User: The target is a polyhydroxyalkanoic acid system family protein from Candidatus Accumulibacter.

Target sequence: MSEIIIRRRHDKSLAEARTAAEHMAGELQEEFGLDYAWDGNRMRFKRPGVTGELTLDEKEVSLSIRLGLLLFAVKPAIERAAHRYFDENFPV

Starting minibinder sequence: KRTKRRKILLEIIDYAADADALFADDDGSDEDDEEIFDLLSMLADLLQNPVDDPDQERKARRLIRRLRRILRRRRRRRQ

Backbone model:
């Protein structure tokens, strides 16, 4: 079992941060086939072999992705994309 | 192009997830398990480089087809 964790500070309001998170989730869905759903200030992602959670508060956004053992082959690709999406949606 | 690279990545994710579920079942042979790991390792190496080269795309597709055959064979045994 492997895990990707990314944390960033943000200077957005929670409403703006939520909008940015939804854009990032759309990119994850298109590129990796992850479906998402909101659970309060948390967004949960899932597909076979991959689960994840994005958490928002007033000052920080964090993303946690858990991968099945044999998904080691795609972990670097997912991690690179996640950093790219954070740079695009939560700059600074 | 980007569409081809995305399609290849999604196929690898799908088959890796299928293989992960089958390993959890504890029902595979050591030979199949070793080949699956080898194929996924070769695909991992290919994914670290951009798949813009037609030769690398063909290699990735060949590896995916071999992986699919092994997984289909194991799934049939479970029925």
């Amino acid at each position: 079992m492997s895990e990707i964790i990314i944390r960033r500070r943000h200077d957005k309001s929670l409403a703006e941060a939520r909008t940015a998170a939804e854009h990032m989730a759309g990119e994850l869905q298109e590129e990796f086939g992850l479906d998402y759903a909101w659970d309060g200030n948390r967004m949960r992602f899932k597909r076979p072999g991959v689960t994840g959670e994005l958490t928002l508060d007033e000052k920080e956004v964090s993303l946690s992705i858990r991968l099945g053992l044999l998904l080691f082959a795609v972990k670097p690709a997912i991690e690179r994309a996640a950093h790219r999406y954070f740079d695009e949606n939560f700059p600074v | 192009k980007r569409t081809k690279r995305r399609k290849i990545l999604l196929e690898i994710i799908d088959y890796a997830a299928d293989a992960d579920a089958l390993f959890a079942d504890d029902d595979g042979s050591d030979e199949d398990d070793e080949e699956i790991f080898d194929l996924l390792s070769m695909l991992a190496d290919l994914l670290q480089n951009p798949v813009d080269d037609p030769d690398q795309e063909r290699k990735a597709r060949r590896l995916i087809r071999r992986l699919r055959r092994i997984l289909r064979r194991r799934r049939r045994r479970r029925q």

Model: Every verdict on binding here, like every structure, comes from a computed prediction of the interface rather than a measurement.

User: I only have budget for variants that improve binding. Does changing the binder's leucine 9 to phenylalanine and aspartate 26 to alanine qualify?

Model: Leu9, in helix 1, rests against the target's Phe32 and Val74, while Asp26 sits in a loop without lasting target contact. The pair doesn't qualify; predicted binding is about flat, so the starting sequence remains the working design. Phe9 keeps both partners and also reaches target Ala77, with no evident benefit.

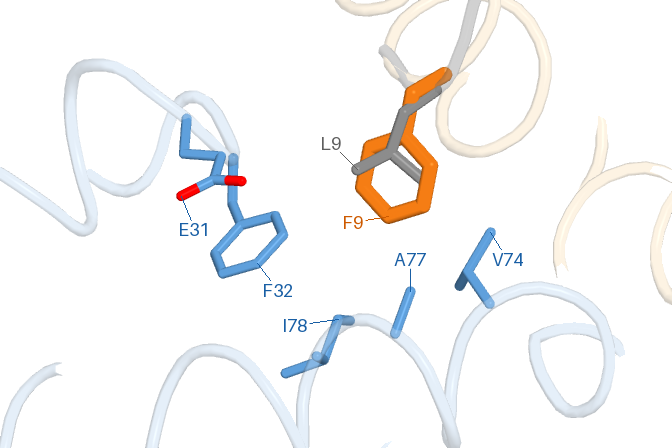
Leucine 9 to phenylalanine, with the old side chain gray, the new one orange, and target residues including Phe32, Val74 and Ala77 blue. These views use one predicted model apiece and draw its polar contacts as dashes; a bond that most other predictions lack is treated as absent in the text.

User: Tell me plainly whether serine 41 to leucine helps or harms binding.

Model: Ser41, in helix 2, only grazes target Phe72. The change harms predicted binding badly. No reliable bound arrangement emerges, perhaps because leucine is too bulky for this spot.

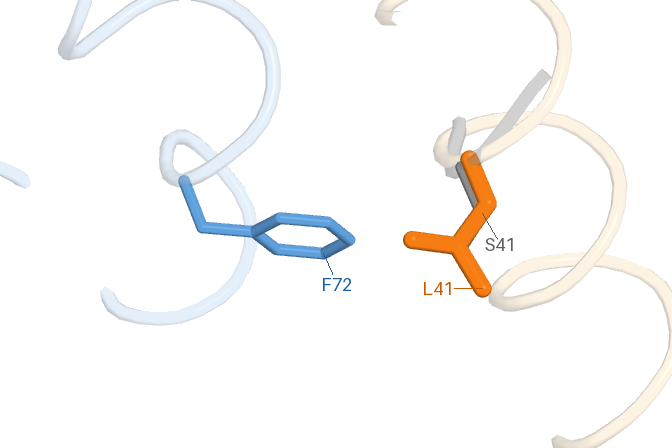
Serine 41 to leucine, beside target Phe72.

User: Does phenylalanine 37 to tyrosine push affinity up or down?

Model: Phe37, in helix 2, lies against target Phe72. Predicted affinity goes up, and Tyr37 joins the working design. Tyrosine keeps that contact and adds target Leu70. It probably preserves the aromatic packing while its hydroxyl extends the reach along this hydrophobic stretch.

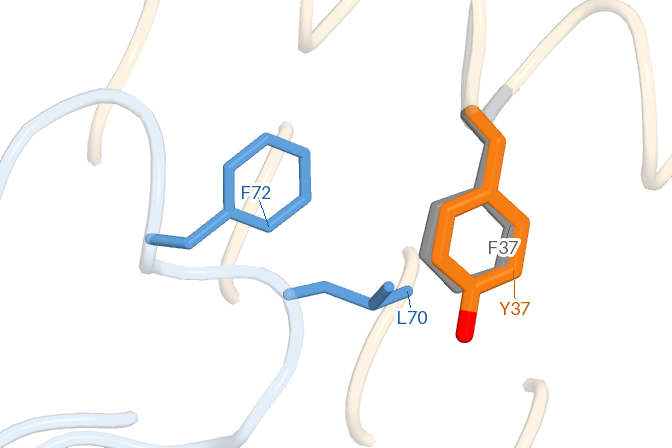
Phenylalanine 37 to tyrosine, with target Leu70 and Phe72.

User: Classify alanine 17 to serine plus aspartate 20 to glutamine as affinity-enhancing, affinity-reducing or neutral.

Model: Both are in helix 1. Ala17 touches target Pro48, while Asp20 meets target Gly68 and Leu70 and hydrogen-bonds to the backbone of Leu69 and Leu70. The pair is predicted to be strongly affinity-reducing. The binder cannot be placed with confidence. Disturbing aspartate's hold on that loop may contribute, though serine's share is unknown.

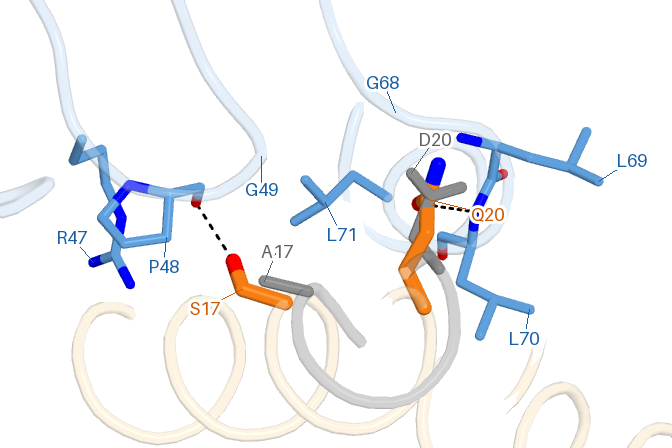
Alanine 17 to serine and aspartate 20 to glutamine, near target Pro48, Gly68, Leu69 and Leu70.

User: Should aspartate 20 to glutamine with alanine 44 to asparagine go into affinity maturation?

Model: Asp20 holds the target's loop backbone, and Ala44, in helix 2, sits against target Ala73. No; the pair is expected to undermine binding severely. No dependable complex appears. Both side chains grow, so either could upset a close fit.

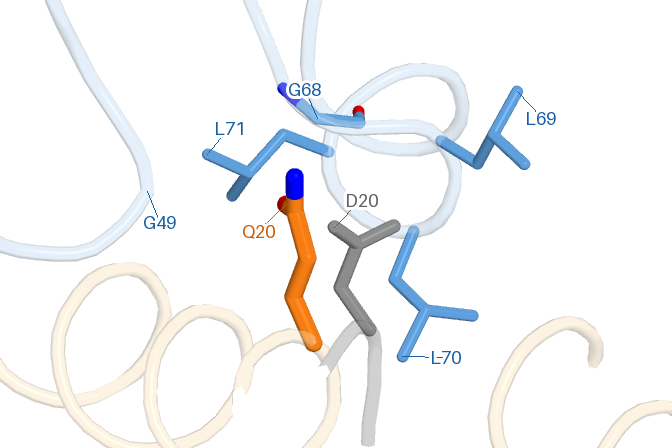
Aspartate 20 to glutamine, with target Gly49 and Gly68 through Leu71.

User: Does glutamine 48 to methionine earn a place in my budget?

Model: Gln48, in helix 2, just brushes the target's Pro76 and Arg80. It doesn't; predicted binding falls steeply. The binder's placement becomes uncertain, and such faint original contacts don't explain so large a loss.

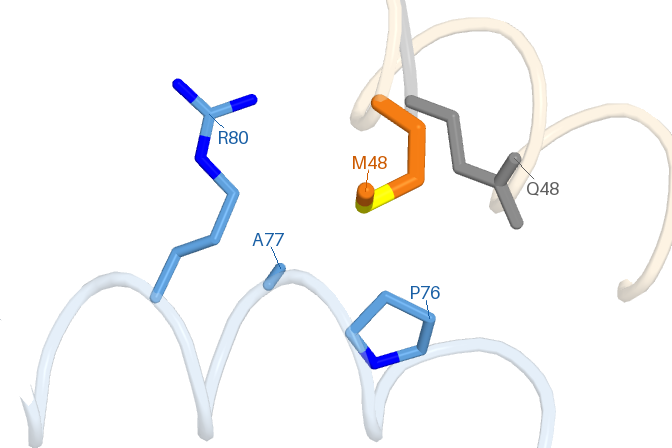
Glutamine 48 to methionine, near target Pro76, Ala77 and Arg80.

User: Does leucine 9 to phenylalanine, on its own, help or harm?

Model: Leu9 still nestles against target Phe32 and Val74. The change greatly harms modelled binding. Phe9 again adds target Ala77, while the binder's Ser41 gains target Phe72 and its Leu40 loses target Ala73. The larger ring may alter how helix 2 sits. The neutral first round had Ala26 and Phe37 in the binder, so the cost seems to depend on the surrounding sequence.

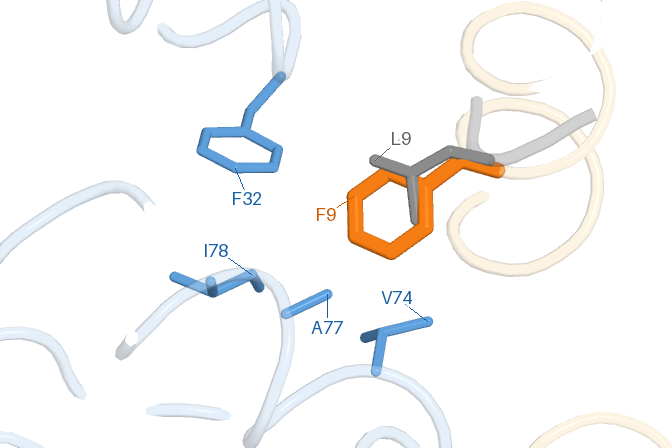
Leucine 9 to phenylalanine, among target Phe32, Val74, Ala77 and Ile78.

User: I'd welcome your opinion on which way lysine 1 to leucine with leucine 40 to isoleucine moves affinity.

Model: Lys1, at the binder's tip, has no stable target partner; Leu40, in helix 2, touches target Leu70, Phe72 and Ala73. Predicted affinity moves down. Leu1 stays unengaged, and Ile40 loses Ala73. Isoleucine branches closer to the backbone and may fit this patch less well, although its effect isn't isolated.

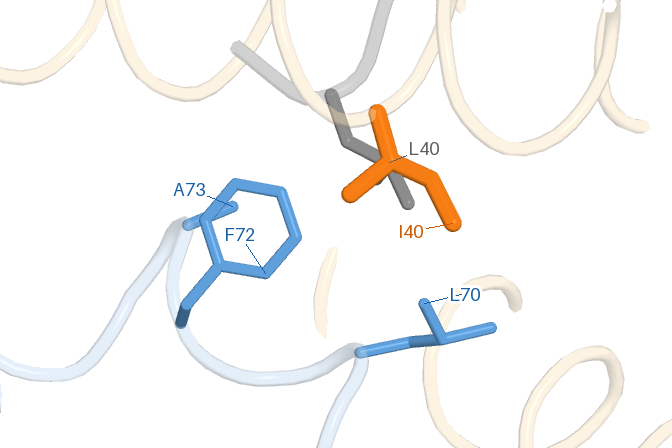
Leucine 40 to isoleucine, with target Leu70, Phe72 and Ala73.

User: How would you classify leucine 10 to isoleucine together with leucine 40 to isoleucine?

Model: Leu10, in helix 1, leans on target Phe32, and Leu40 spans target Leu70, Phe72 and Ala73. This variant is sharply affinity-reducing in the prediction. Ile10 retains Phe32, but Ile40 keeps only Leu70. Both rounds with Ile40 lose packing there, suggesting that shape matters as well as hydrophobicity.

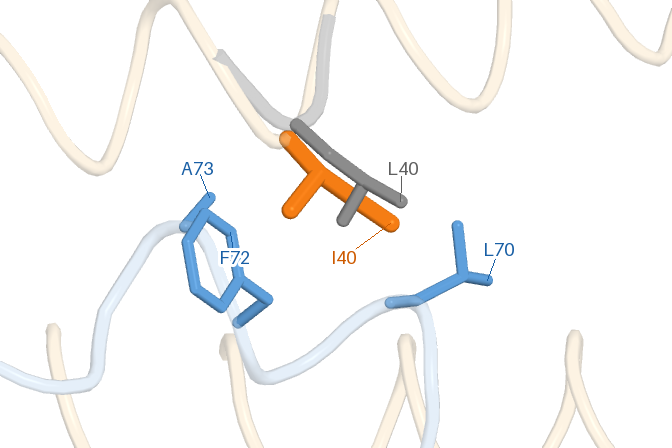
Leucine 40 to isoleucine, beside the target's Leu70, Phe72 and Ala73.

User: Should alanine 44 to asparagine go forward alone?

Model: Ala44 offers its methyl group to target Ala73. No; the change is predicted to weaken binding. Asn44 instead touches target Val74 and Pro76 and hydrogen-bonds to the backbone of Ala77, and the binder shifts. Its Arg6 gains a salt bridge to target Glu31 and contact with Phe32, and its Ile13 reaches target Leu71. However, its Leu9 and Ile13 leave target Val74, and its Asp20 leaves target Gly68. The new polar bonds apparently don't repay the displaced packing.

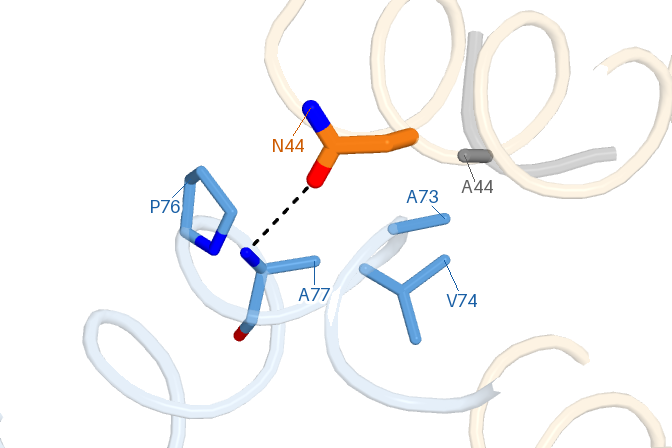
Alanine 44 to asparagine, near target Ala73, Val74, Pro76 and Ala77.

User: Does aspartate 14 to tyrosine with aspartate 20 to asparagine qualify for my budget?

Model: Asp14, in helix 1, forms a salt bridge with target Arg47, and Asp20 bonds to the backbone of target Leu69 and Leu70. It doesn't; computed binding drops a long way. No convincing bound position is found. Both changes remove a negative charge from a polar interaction, so either could be responsible.

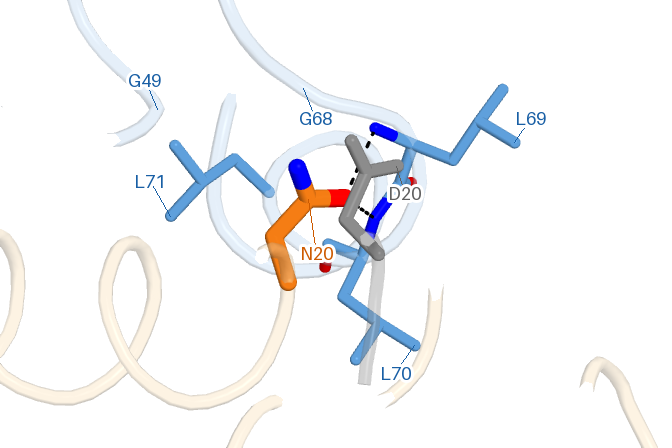
Aspartate 20 to asparagine, with target Gly49 and Gly68 through Leu71.

User: Plainly, does leucine 10 to lysine plus aspartate 20 to histidine help or harm?

Model: Leu10 covers target Phe32, while Asp20 engages the target loop from Gly68 to Leu70. The pair does heavy harm to predicted binding. The complex is too uncertain to read contacts from. A charge beside an aromatic ring and a bulky ring against the loop are both plausible causes.

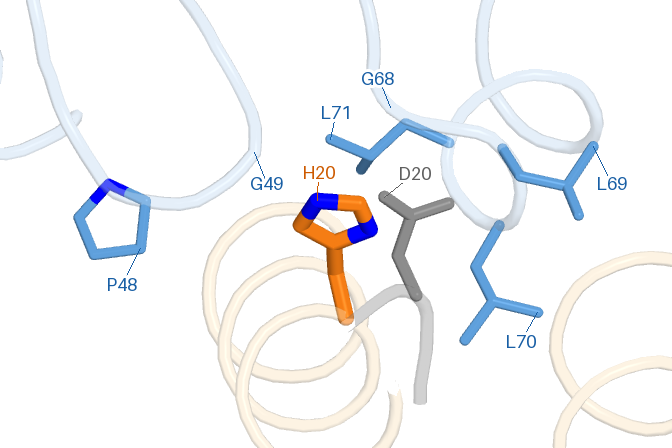
Aspartate 20 to histidine, near target Pro48, Gly49 and Gly68 through Leu71.

User: In your opinion, does aspartate 18 to glutamate with isoleucine 70 to leucine push affinity up or down?

Model: Neither the binder's Asp18, in helix 1, nor its Ile70, in helix 3, touches the target consistently. Predicted affinity goes up, and both changes enter the working design. The new residues also lack steady target contact, though the binder's Asp20 gains target Leu71 and its Leu40 loses target Leu70. These contacts don't explain the gain. Glutamate and leucine generally favor helices more than the residues they replace, which might help, but neither can be credited alone.

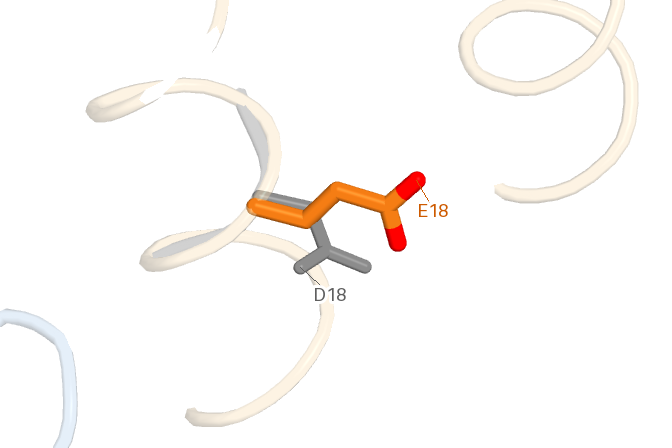
Aspartate 18 to glutamate, with no target residue near enough to draw.

User: Classify arginine 6 to alanine combined with aspartate 20 to glutamine.

Model: In the working design, Arg6 of helix 1 forms a salt bridge with target Glu30. Asp20 now touches target Gly68 and Leu71 while keeping its backbone bonds. The combination is computed to be strongly affinity-reducing. It yields no trustworthy arrangement; losing the salt bridge may compound a poorer fit at the loop.

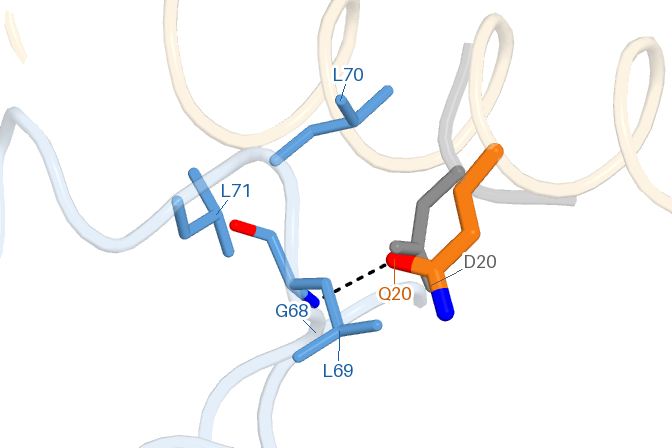
Aspartate 20 to glutamine, beside target Gly68 through Leu71.

User: Should aspartate 20 to glutamine go into maturation by itself?

Model: Asp20 lies against target Gly68 and Leu71 and bonds to the backbone between them. No; the change lowers predicted binding. Gln20 keeps the backbone bonds but trades target Leu71 for Leu70. The binder's Leu40 regains target Leu70, while its Ile13 loses target Phe32. A short, charged side chain probably suits this loop better than a longer, neutral one.

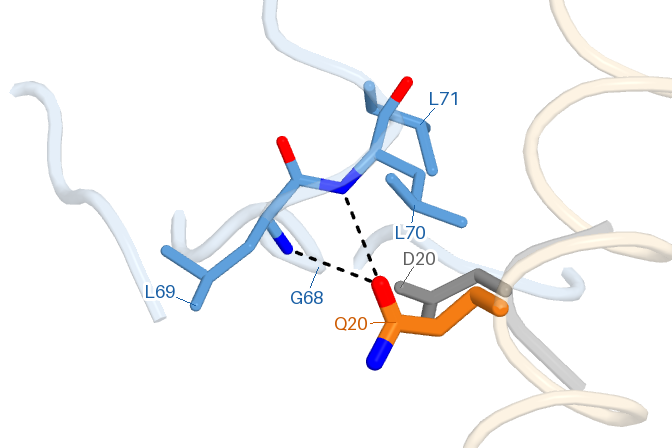
Aspartate 20 to glutamine, with target Gly68, Leu69, Leu70 and Leu71.

User: On this working design, is glutamine 48 to methionine worth my budget?

Model: Gln48 now only skims target Arg80. It isn't; modelled binding goes down. Met48 settles against target Pro76, while the binder's Asp20 loses target Leu71. Methionine has lost ground in both backgrounds, so this edge near a charged residue may prefer a polar side chain.

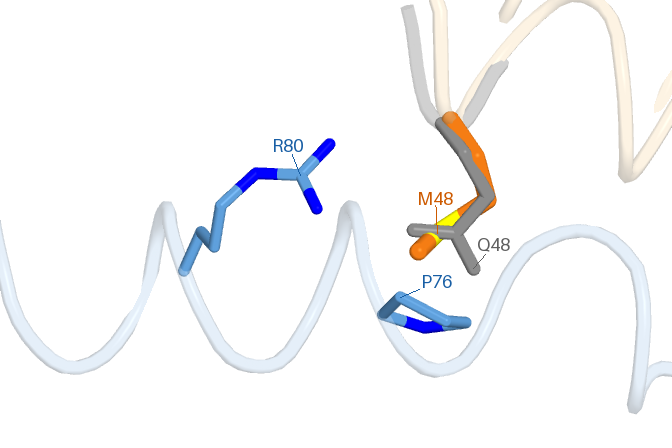
Glutamine 48 to methionine, beside target Pro76 and Arg80.

User: Tell me whether combining aspartate 20 to glutamine and glutamine 48 to methionine helps or harms.

Model: Asp20 grips the target loop, and Gln48 lightly meets target Arg80. Together the changes harm predicted binding severely. No clear bound position remains. Each is unfavorable alone on this design, and their costs appear to accumulate.

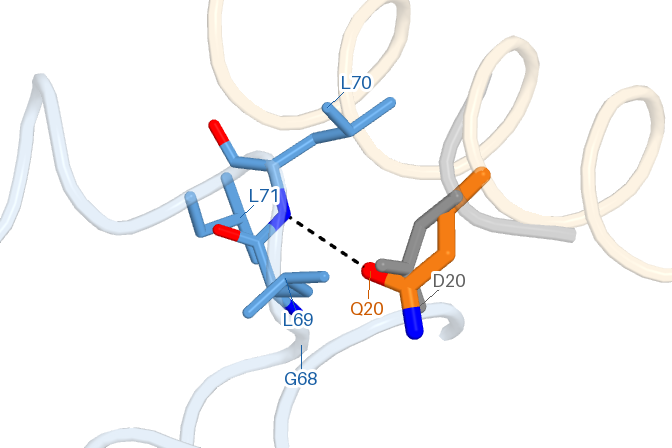
Aspartate 20 to glutamine, near the target's Gly68 through Leu71.

User: Which way does leucine 10 to isoleucine with aspartate 20 to glutamine push affinity?

Model: Leu10 contacts target Phe32, and Asp20 holds the target loop from Gly68 to Leu71. Expected affinity goes down. Ile10 keeps Phe32 and adds target Glu31; Gln20 retains the backbone bonds and again swaps target Leu71 for Leu70. The loss resembles that from Gln20 alone, so isoleucine offers no apparent rescue.

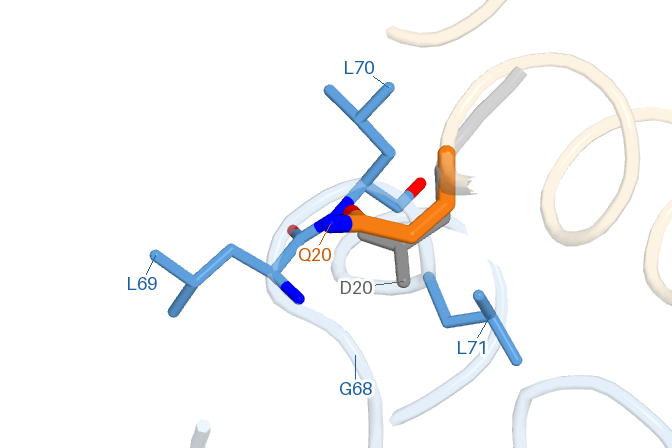
Aspartate 20 to glutamine, alongside target Gly68, Leu69, Leu70 and Leu71.

User: Which design is best overall?

Model: It is the one carrying phenylalanine 37 to tyrosine, aspartate 18 to glutamate and isoleucine 70 to leucine. Its predicted binding is far better than the starting design's, and its interface is modelled with confidence.

Final sequence: KRTKRRKILLEIIDYAAEADALFADDDGSDEDDEEIYDLLSMLADLLQNPVDDPDQERKARRLIRRLRRLLRRRRRRRQ

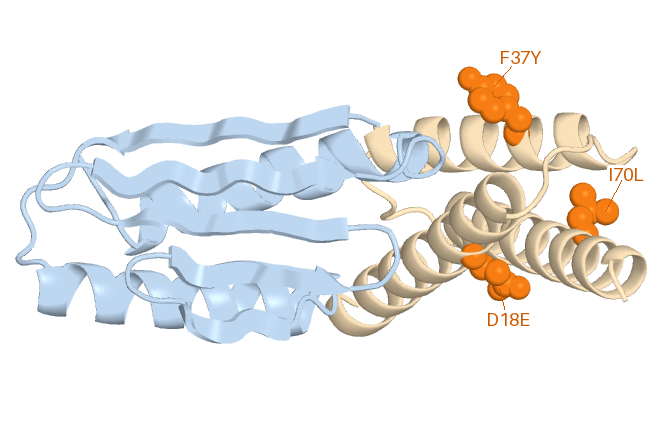
The whole final complex, with the target pale blue, the binder pale orange and side chains that differ from the start as orange spheres.

User: What does this target want from a binder?

Model: The predictions favor closely fitted hydrophobic side chains flanked by polar anchors. On binder helix 1, Leu9, Leu10, Ile12 and Ile13 cover the patch formed by target Phe32 and Val74, while Ala16, Ala17 and Phe23 meet target Leu71, Pro48 and Leu70, respectively. Aspartate is preferred at binder position 20 for bonding to the target's loop backbone. The binder's Arg6 and Asp14 pair with target Glu30 and Arg47, though neither is tested alone.

On helix 2, the predictions favor tyrosine at 37 against target Leu70 and Phe72, leucine at 40 against target Phe72 and Ala73, small residues at 41 and 44, and glutamine at 48. The binder's Leu47 adds packing against target Val74, and its Glu18 and Leu70 are favored as a pair away from the interface.

They argue against replacing Asp20, adding bulk at binder positions 9, 41 or 44, putting methionine at 48, and probably using isoleucine at 40. A new contact can come at the expense of existing packing, so each change is best judged across the whole interface.